The target was a bacterial DUF2591 domain-containing protein.

Target sequence: MPWTIENALNDDAIERTEETPTGYSFWLKGIPTEIRVVLAVNPTNCGFNFYLSHYIHTPTQAGKYCPSRPWGDYEAYALHLAVTAITQHYKEAITAGHKPNENWLIANQNSI

Starting minibinder sequence: NFYEEIFRMQVILLKQLDYEYEKGGISKYDYRKLRKNIKKLLKKQRKFRKAKRKAKKEKKKKKKKQQ

This is the structural model for those sequences.
Amino acid sequence: MPWTIENALNDDAIERTEETPTGYSFWLKGIPTEIRVVLAVNPTNCGFNFYLSHYIHTPTQAGKYCPSRPWGDYEAYALHLAVTAITQHYKEAITAGHKPNENWLIANQNSI
Amino acid sequence: NFYEEIFRMQVILLKQLDYEYEKGGISKYDYRKLRKNIKKLLKKQRKFRKAKRKAKKEKKKKKKKQQ
């Protein structure tokens, strides 16, 4: 089934979302930090690049996660990939018994 | 700032896209799809900018009672 903006942002790890001029913002449950996603057209593949304000590094990760495919064929899919680049690791840490912690989110100095 | 840079890049991309299509460097299908996607993003940004200016103007009207 194709992704929509609504279902890309409908993730159990997300407490709040907001539409922005250049994309979307979301907040993880238990973490007050705003995570911003910027979406821009990619002329090479006719799709959308995503840019994240933060990357996530939780206790269950050996190092920071860098998306290998920072784009999607259409806007909502690119958004979905951006969201799961964060929420996948958040959920793994929660499942492992860690409590949400603001210092899991590290500001990406070059993309914001 | 970063948001302004992204907006500026989308405007430049639109101009480059029109030029490449004129030269025959991209298909009509790809041109239409890309142009539609870029214009959608630019329209959204203009909508937010317009709403921000309106809110600022209304804020100034409310504060005018002192002067």
């Amino acid at each position: 089934m194709p992704w929509t903006i609504e279902n890309a942002l409908n993730d159990d790890a997300i407490e709040r979302t907001e539409e922005t001029p250049t994309g979307y913002s979301f907040w993880l449950k238990g973490i007050p930090t705003e995570i911003r996603v910027v979406l821009a057209v990619n002329p090479t593949n006719c799709g959308f690049n995503f840019y994240l304000s933060h990357y996530i590094h939780t206790p269950t990760q050996a190092g920071k996660y860098c998306p290998s495919r920072p784009w999607g064929d259409y806007e909502a899919y690119a958004l979905h990939l951006a969201v799961t680049a964060i929420t996948q690791h958040y959920k793994e840490a929660i499942t492992a018994g860690h409590k949400p912690n603001e210092n899991w989110l590290i500001a990406n100095q070059n993309s914001i | 700032n970063f948001y302004e840079e992204i907006f500026r890049m989308q405007v430049i991309l639109l101009k480059q896209l029109d030029y490449e299509y004129e030269k025959g460097g991209i298909s009509k299908y790809d041109y239409r799809k890309l142009r539609k996607n870029i214009k959608k993003l630019l329209k959204k940004q203009r909508k937010f900018r317009k709403a921000k200016r309106k809110a600022k103007k209304e804020k100034k009207k409310k504060k005018k009672k002192q002067q």

Every structure and change in binding described here was a computed prediction, and none was measured.

The first mutant carried K47R in helix 2 of the binder, where the lysine had no lasting contact with the target. The predicted call was better than the start, and this became the working design. R47 formed a salt bridge with target E19, and binder I6 picked up target Y51. Arginine's longer reach probably brought the positive charge within range of the carboxylate.

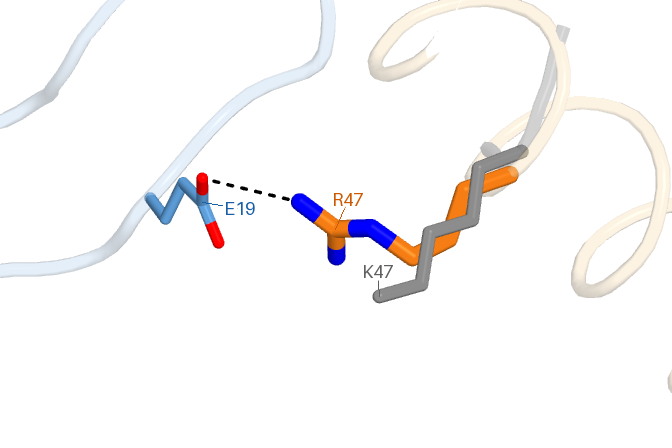
K47R beside target E19, with the old side chain in gray, the new one in orange and the target in blue. These views use one predicted model apiece and draw its polar contacts as dashes; a bond that most other predictions lack is treated as absent in the text.

F2P replaced a helix 1 phenylalanine that lay against target Y51, N110 and S111. In a word, the prediction was neutral, and the working design stayed as it was. P2 touched target I112, while binder I6 traded target Y51 for T22 and binder Q10 lost target A40 and V41. Proline was probably tolerated because it sat so near the start of the helix.

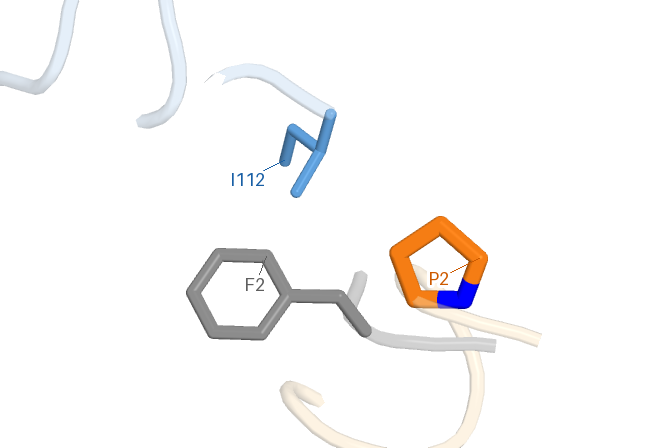
F2P near target I112, with the old binder laid onto the new pose.

K44S changed a helix 2 lysine that rested on target E19 and P21, formed a salt bridge with E19, and hydrogen-bonded to the backbone of T20 and G23. Predicted affinity turned out far lower, so K44 was retained. The mutant could not be placed reliably on the target. Serine presumably lacked both the length and the charge to serve this site.

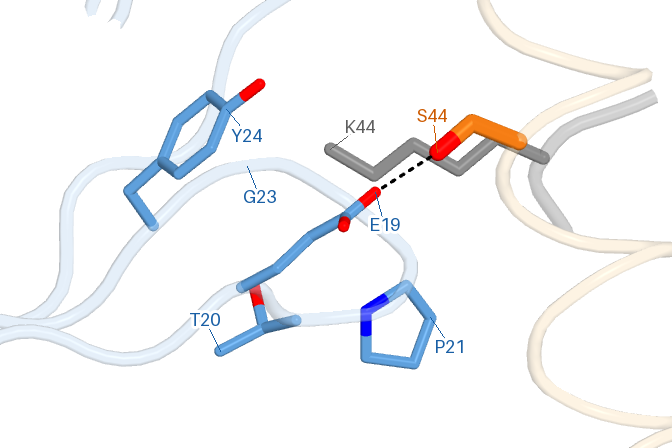
K44S with target E19, T20, P21, G23 and Y24.

K40E reversed the charge of a helix 2 residue that had formed a salt bridge with target E75. The mutant showed poorer modelled binding and was set aside. E40 found no stable partner, and binder F2 lost target S111. The likely cost was exchanging an attractive ion pair for two neighbouring negative charges.

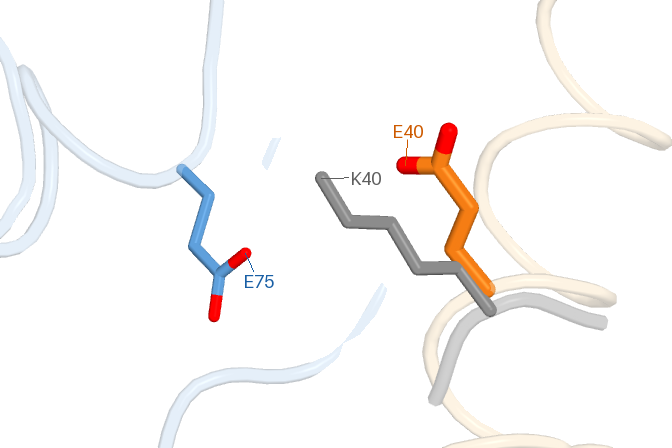
K40E beside target E75.

N37Y, R47H and F48W came together in helix 2. Binder N37 had touched target F48, R47 had paired with target E19, and the binder's own F48 had covered target E19, T20 and P21. Binding was expected to be weaker than the working design's, and none was kept. No dependable bound arrangement emerged. Losing the salt bridge or adding bulk could have mattered, but the effects could not be separated.

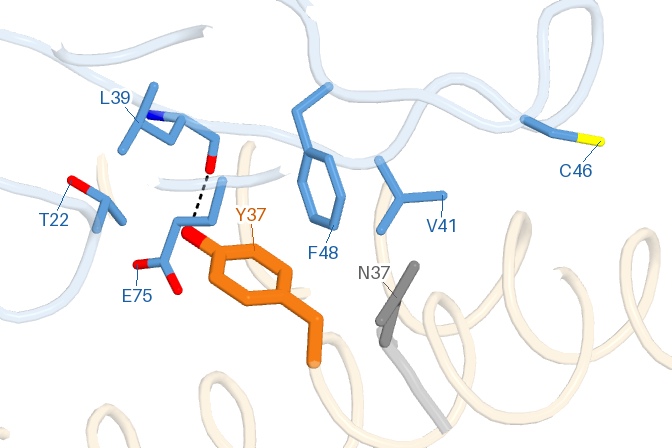
N37Y among target T22, L39, V41, C46, F48 and E75.

I6Y altered a helix 1 isoleucine in contact with target V38 and Y51. The substitution was expected to raise affinity and was carried forward. Y6 lay against target T22 and V38 and hydrogen-bonded to the backbone of L39. Binder F2 exchanged target S111 for T22, Q45 gained target P21, and Q10 lost its hold on target A40 and V41. Tyrosine seemed to suit the site by combining a packing surface with a polar tip.

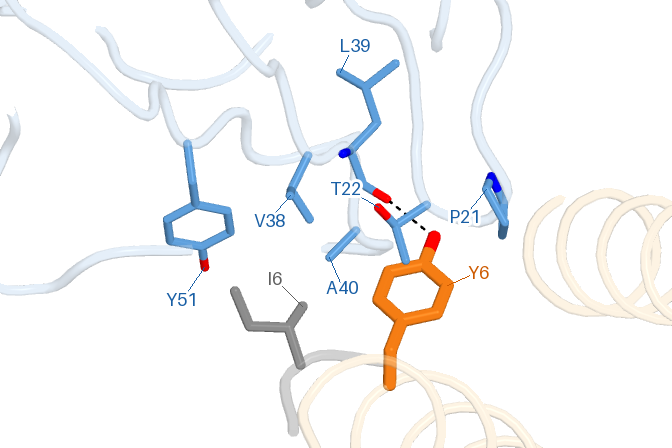
I6Y with target P21, T22, V38, L39, A40 and Y51.

Y6P then replaced that tyrosine, which had engaged target T22, V38 and L39. The computed call was worse, so Y6 stayed. P6 retained only target T22, and binder F2 lost target T22, V38 and I112. Proline could not supply the hydrogen bond and may also have distorted the helix.

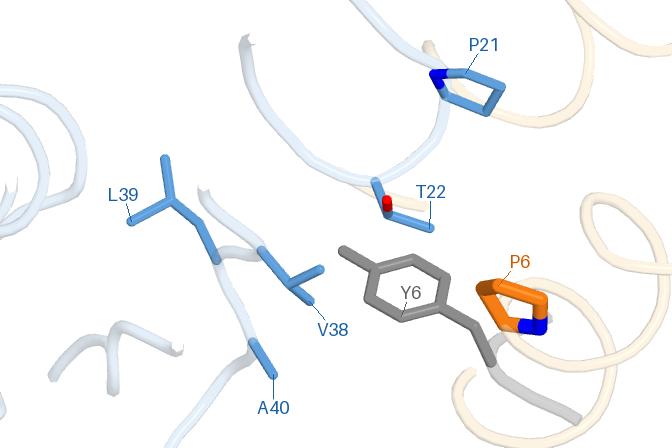
Y6P with target P21, T22, V38, L39 and A40.

F48T exchanged the helix 2 ring that covered target E19, T20 and P21 for a small polar side chain. Put briefly, the prediction was far worse, and the substitution was dropped. The mutant's position on the target was uncertain. Threonine was probably too small to span that stretch.

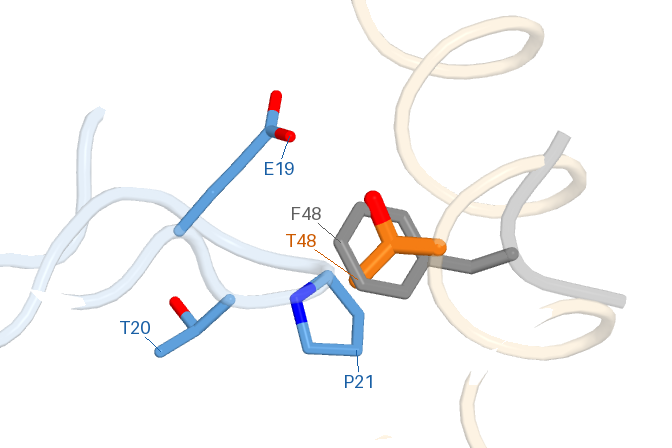
Binder F48T beside target E19, T20 and P21.

Q10Y changed a helix 1 glutamine that by now only grazed target A40 and V41. Computed affinity came out higher, making this the working design. Y10 pressed against target V41 and hydrogen-bonded to its backbone, although binder Y6 lost target V38 and Q45 drew away from target P21. As at position 6, a ring with a hydroxyl appeared able to provide packing and backbone recognition together.

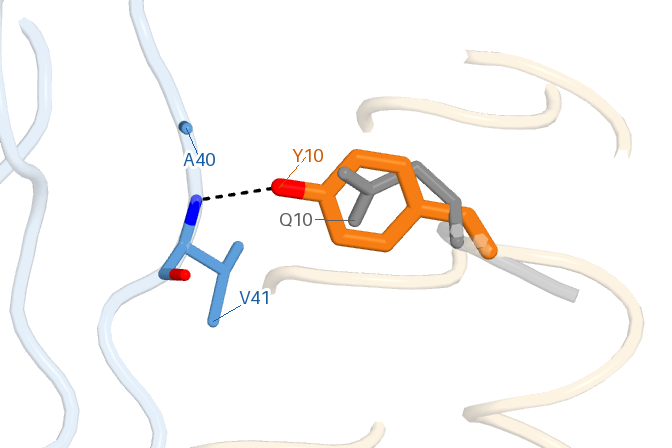
Q10Y beside target A40 and V41.

N37H, K44I and F48M were combined in helix 2. Binder N37 had touched target F48 and hydrogen-bonded to the backbone of target C46. Binder K44 had engaged target E19, T20, P21 and G23, and binder F48 had covered the first three. The mutant showed much poorer predicted binding and was discarded. It had no reliable placement. Losing the charge at 44 and the ring at 48 was a plausible cause, though no single substitution could be blamed.

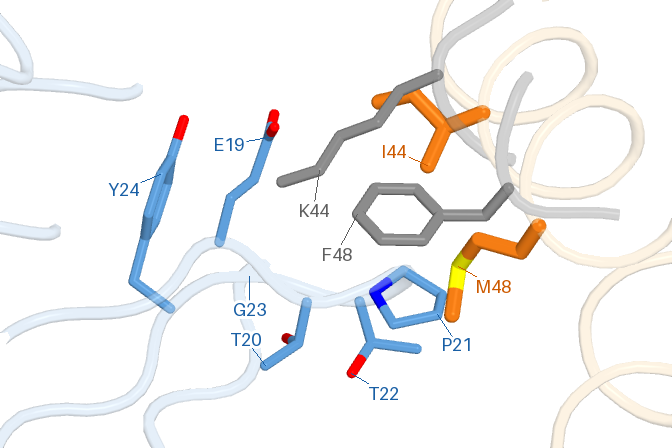
K44I and F48M with target E19 through Y24, the mutant laid onto the earlier design's pose.

L13F and K44R changed one residue in each helix. L13 had no persistent target contact, while K44 still held target E19 and the adjoining loop. Binding was expected to be stronger than the working design's, and both were adopted. F13 reached target V41 and P43. R44 still leaned on target E19 but formed its salt bridge with E75, giving up the lysine's backbone hydrogen bonds. The added nonpolar contact, the new ion pair or both could have accounted for the gain.

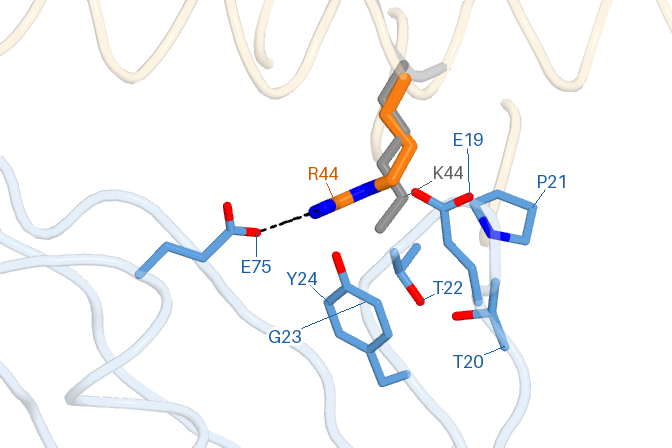
K44R with target E19 through Y24 and E75.

Y3D replaced a helix 1 tyrosine that lay on target P21 and T22. It was expected to leave affinity about the same, and the working design was unchanged. D3 touched only target P21, which suggested that the ring's extra contact contributed little.

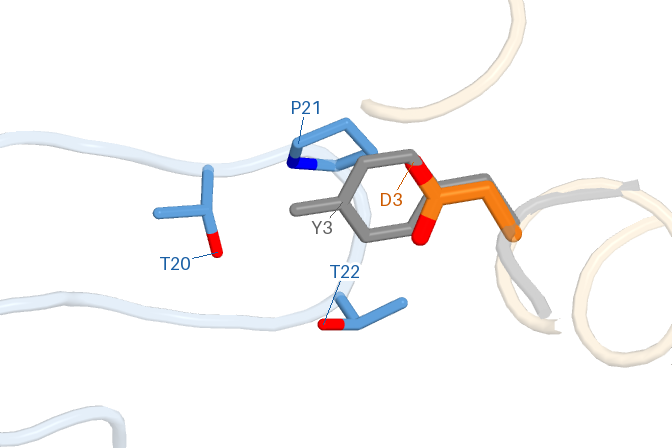
Y3D near target T20, P21 and T22.

R49L changed a helix 2 arginine with no sustained target contact. The predicted call was far worse, and R49 was retained. Leucine made no sustained contact either, so the interface contacts did not explain the result.

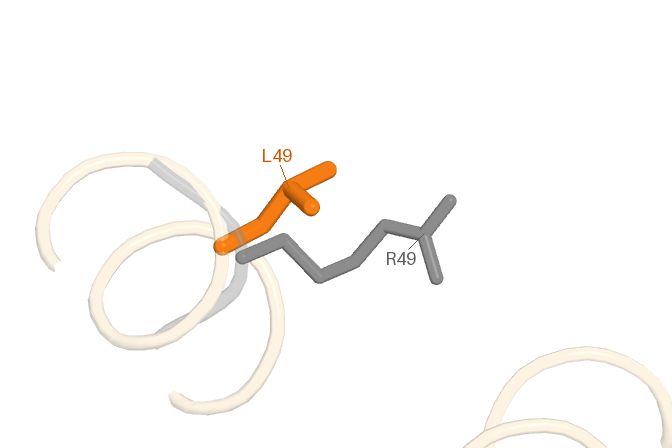
R49L, with no target residue close enough to be drawn.

I38L and F48L were paired in helix 2, where I38 had touched target V41 and binder F48 had covered target E19, T20 and P21. In short, the prediction was much worse, and neither was kept. The binding geometry could not be established. Loss of the phenylalanine was consistent with the earlier mutants at 48, but I38L could also have contributed.

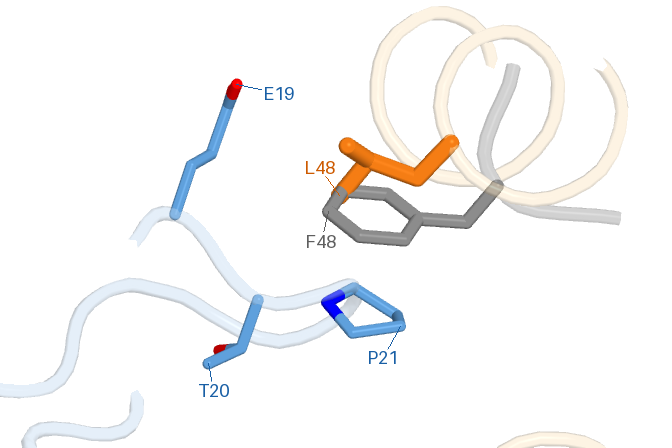
Binder F48L beside target E19, T20 and P21.

Y3D returned alongside F7Y in helix 1 and Q45V in helix 2. Y3 had rested on target P21 and T22, F7 had no regular target partner, and Q45 only brushed target P21. Modelled affinity turned out higher, and all three entered the working design. D3 touched target P21, Y7 stayed unengaged, and V45 remained marginal, while binder R44 gained a hydrogen bond to the backbone of target P21. A small shift in seating may have helped. Y3D alone had been neutral, so the gain appeared to need at least one of the other two.

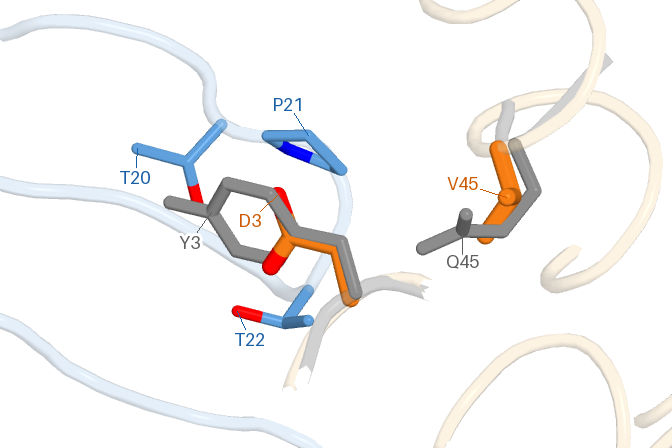
Y3D and Q45V near target T20, P21 and T22.

D18K reversed a charge in helix 1 at a position with no stable target contact. The mutant showed essentially unchanged predicted binding and was not adopted. K18 also found no partner, probably because it lay too far from the target.

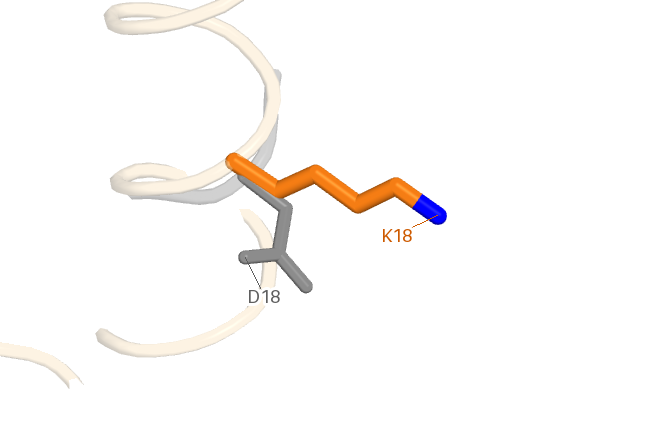
D18K, with no target residue near enough to be shown.

K62A replaced a lysine near the end of helix 2 that had not engaged the target. Binding was expected to be on par with the working design's, so K62 stayed. A62 was likewise unengaged, as suited a position outside the interface.

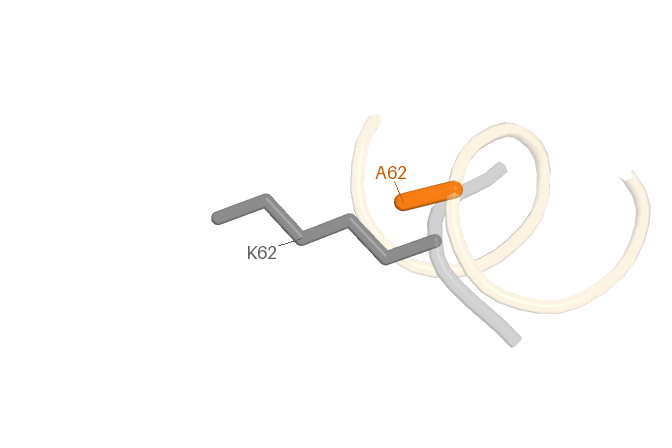
K62A, with no target residue within drawing range.

The best design overall carried Y3D, I6Y, F7Y, Q10Y, L13F, K44R, Q45V and K47R. It was predicted to bind far better than the start, and its interface was modelled with confidence.

Final sequence: NFDEEYYRMYVIFLKQLDYEYEKGGISKYDYRKLRKNIKKLLKRVRRFRKAKRKAKKEKKKKKKKQQ

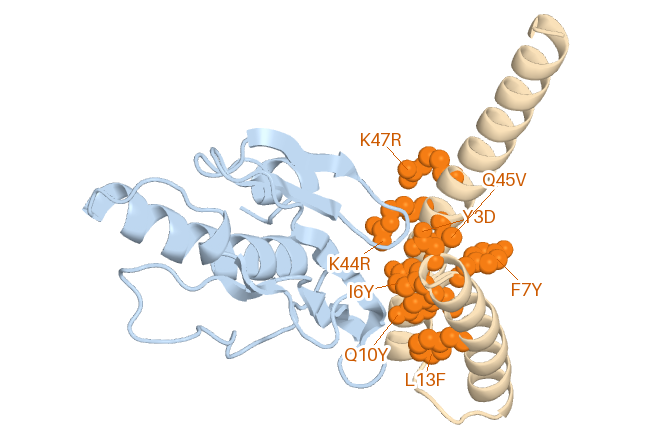
The final complex, with the target in pale blue, the binder in pale orange and the side chains that differ from the start as orange spheres.

Against this target, the predictions favored aromatic side chains along helix 1. Tyrosines at binder positions 6 and 10 combined packing with hydrogen bonds to the strand backbone at target L39 and V41. Flanking them, binder F2 met target T22, V38 and I112, and F13 met target P43, although F13 was never tested alone. Positions 2 and 3 tolerated substitution, as did the remote positions 18 and 62.

On helix 2, the predictions favored long, positively charged side chains facing target E19 and E75, supplied in the end by R47 and R44, and phenylalanine at 48 over target E19, T20 and P21. Binder D30, K33, L34 and N37 surrounded target C46, while nonpolar I38 and L41 together covered target V41 and F48, though none of these was varied alone. The changes to avoid for predicted binding were a short, uncharged residue at 44, an acid at 40, proline at 6, loss of the phenylalanine at 48 and, for reasons the contacts left open, leucine in place of R49.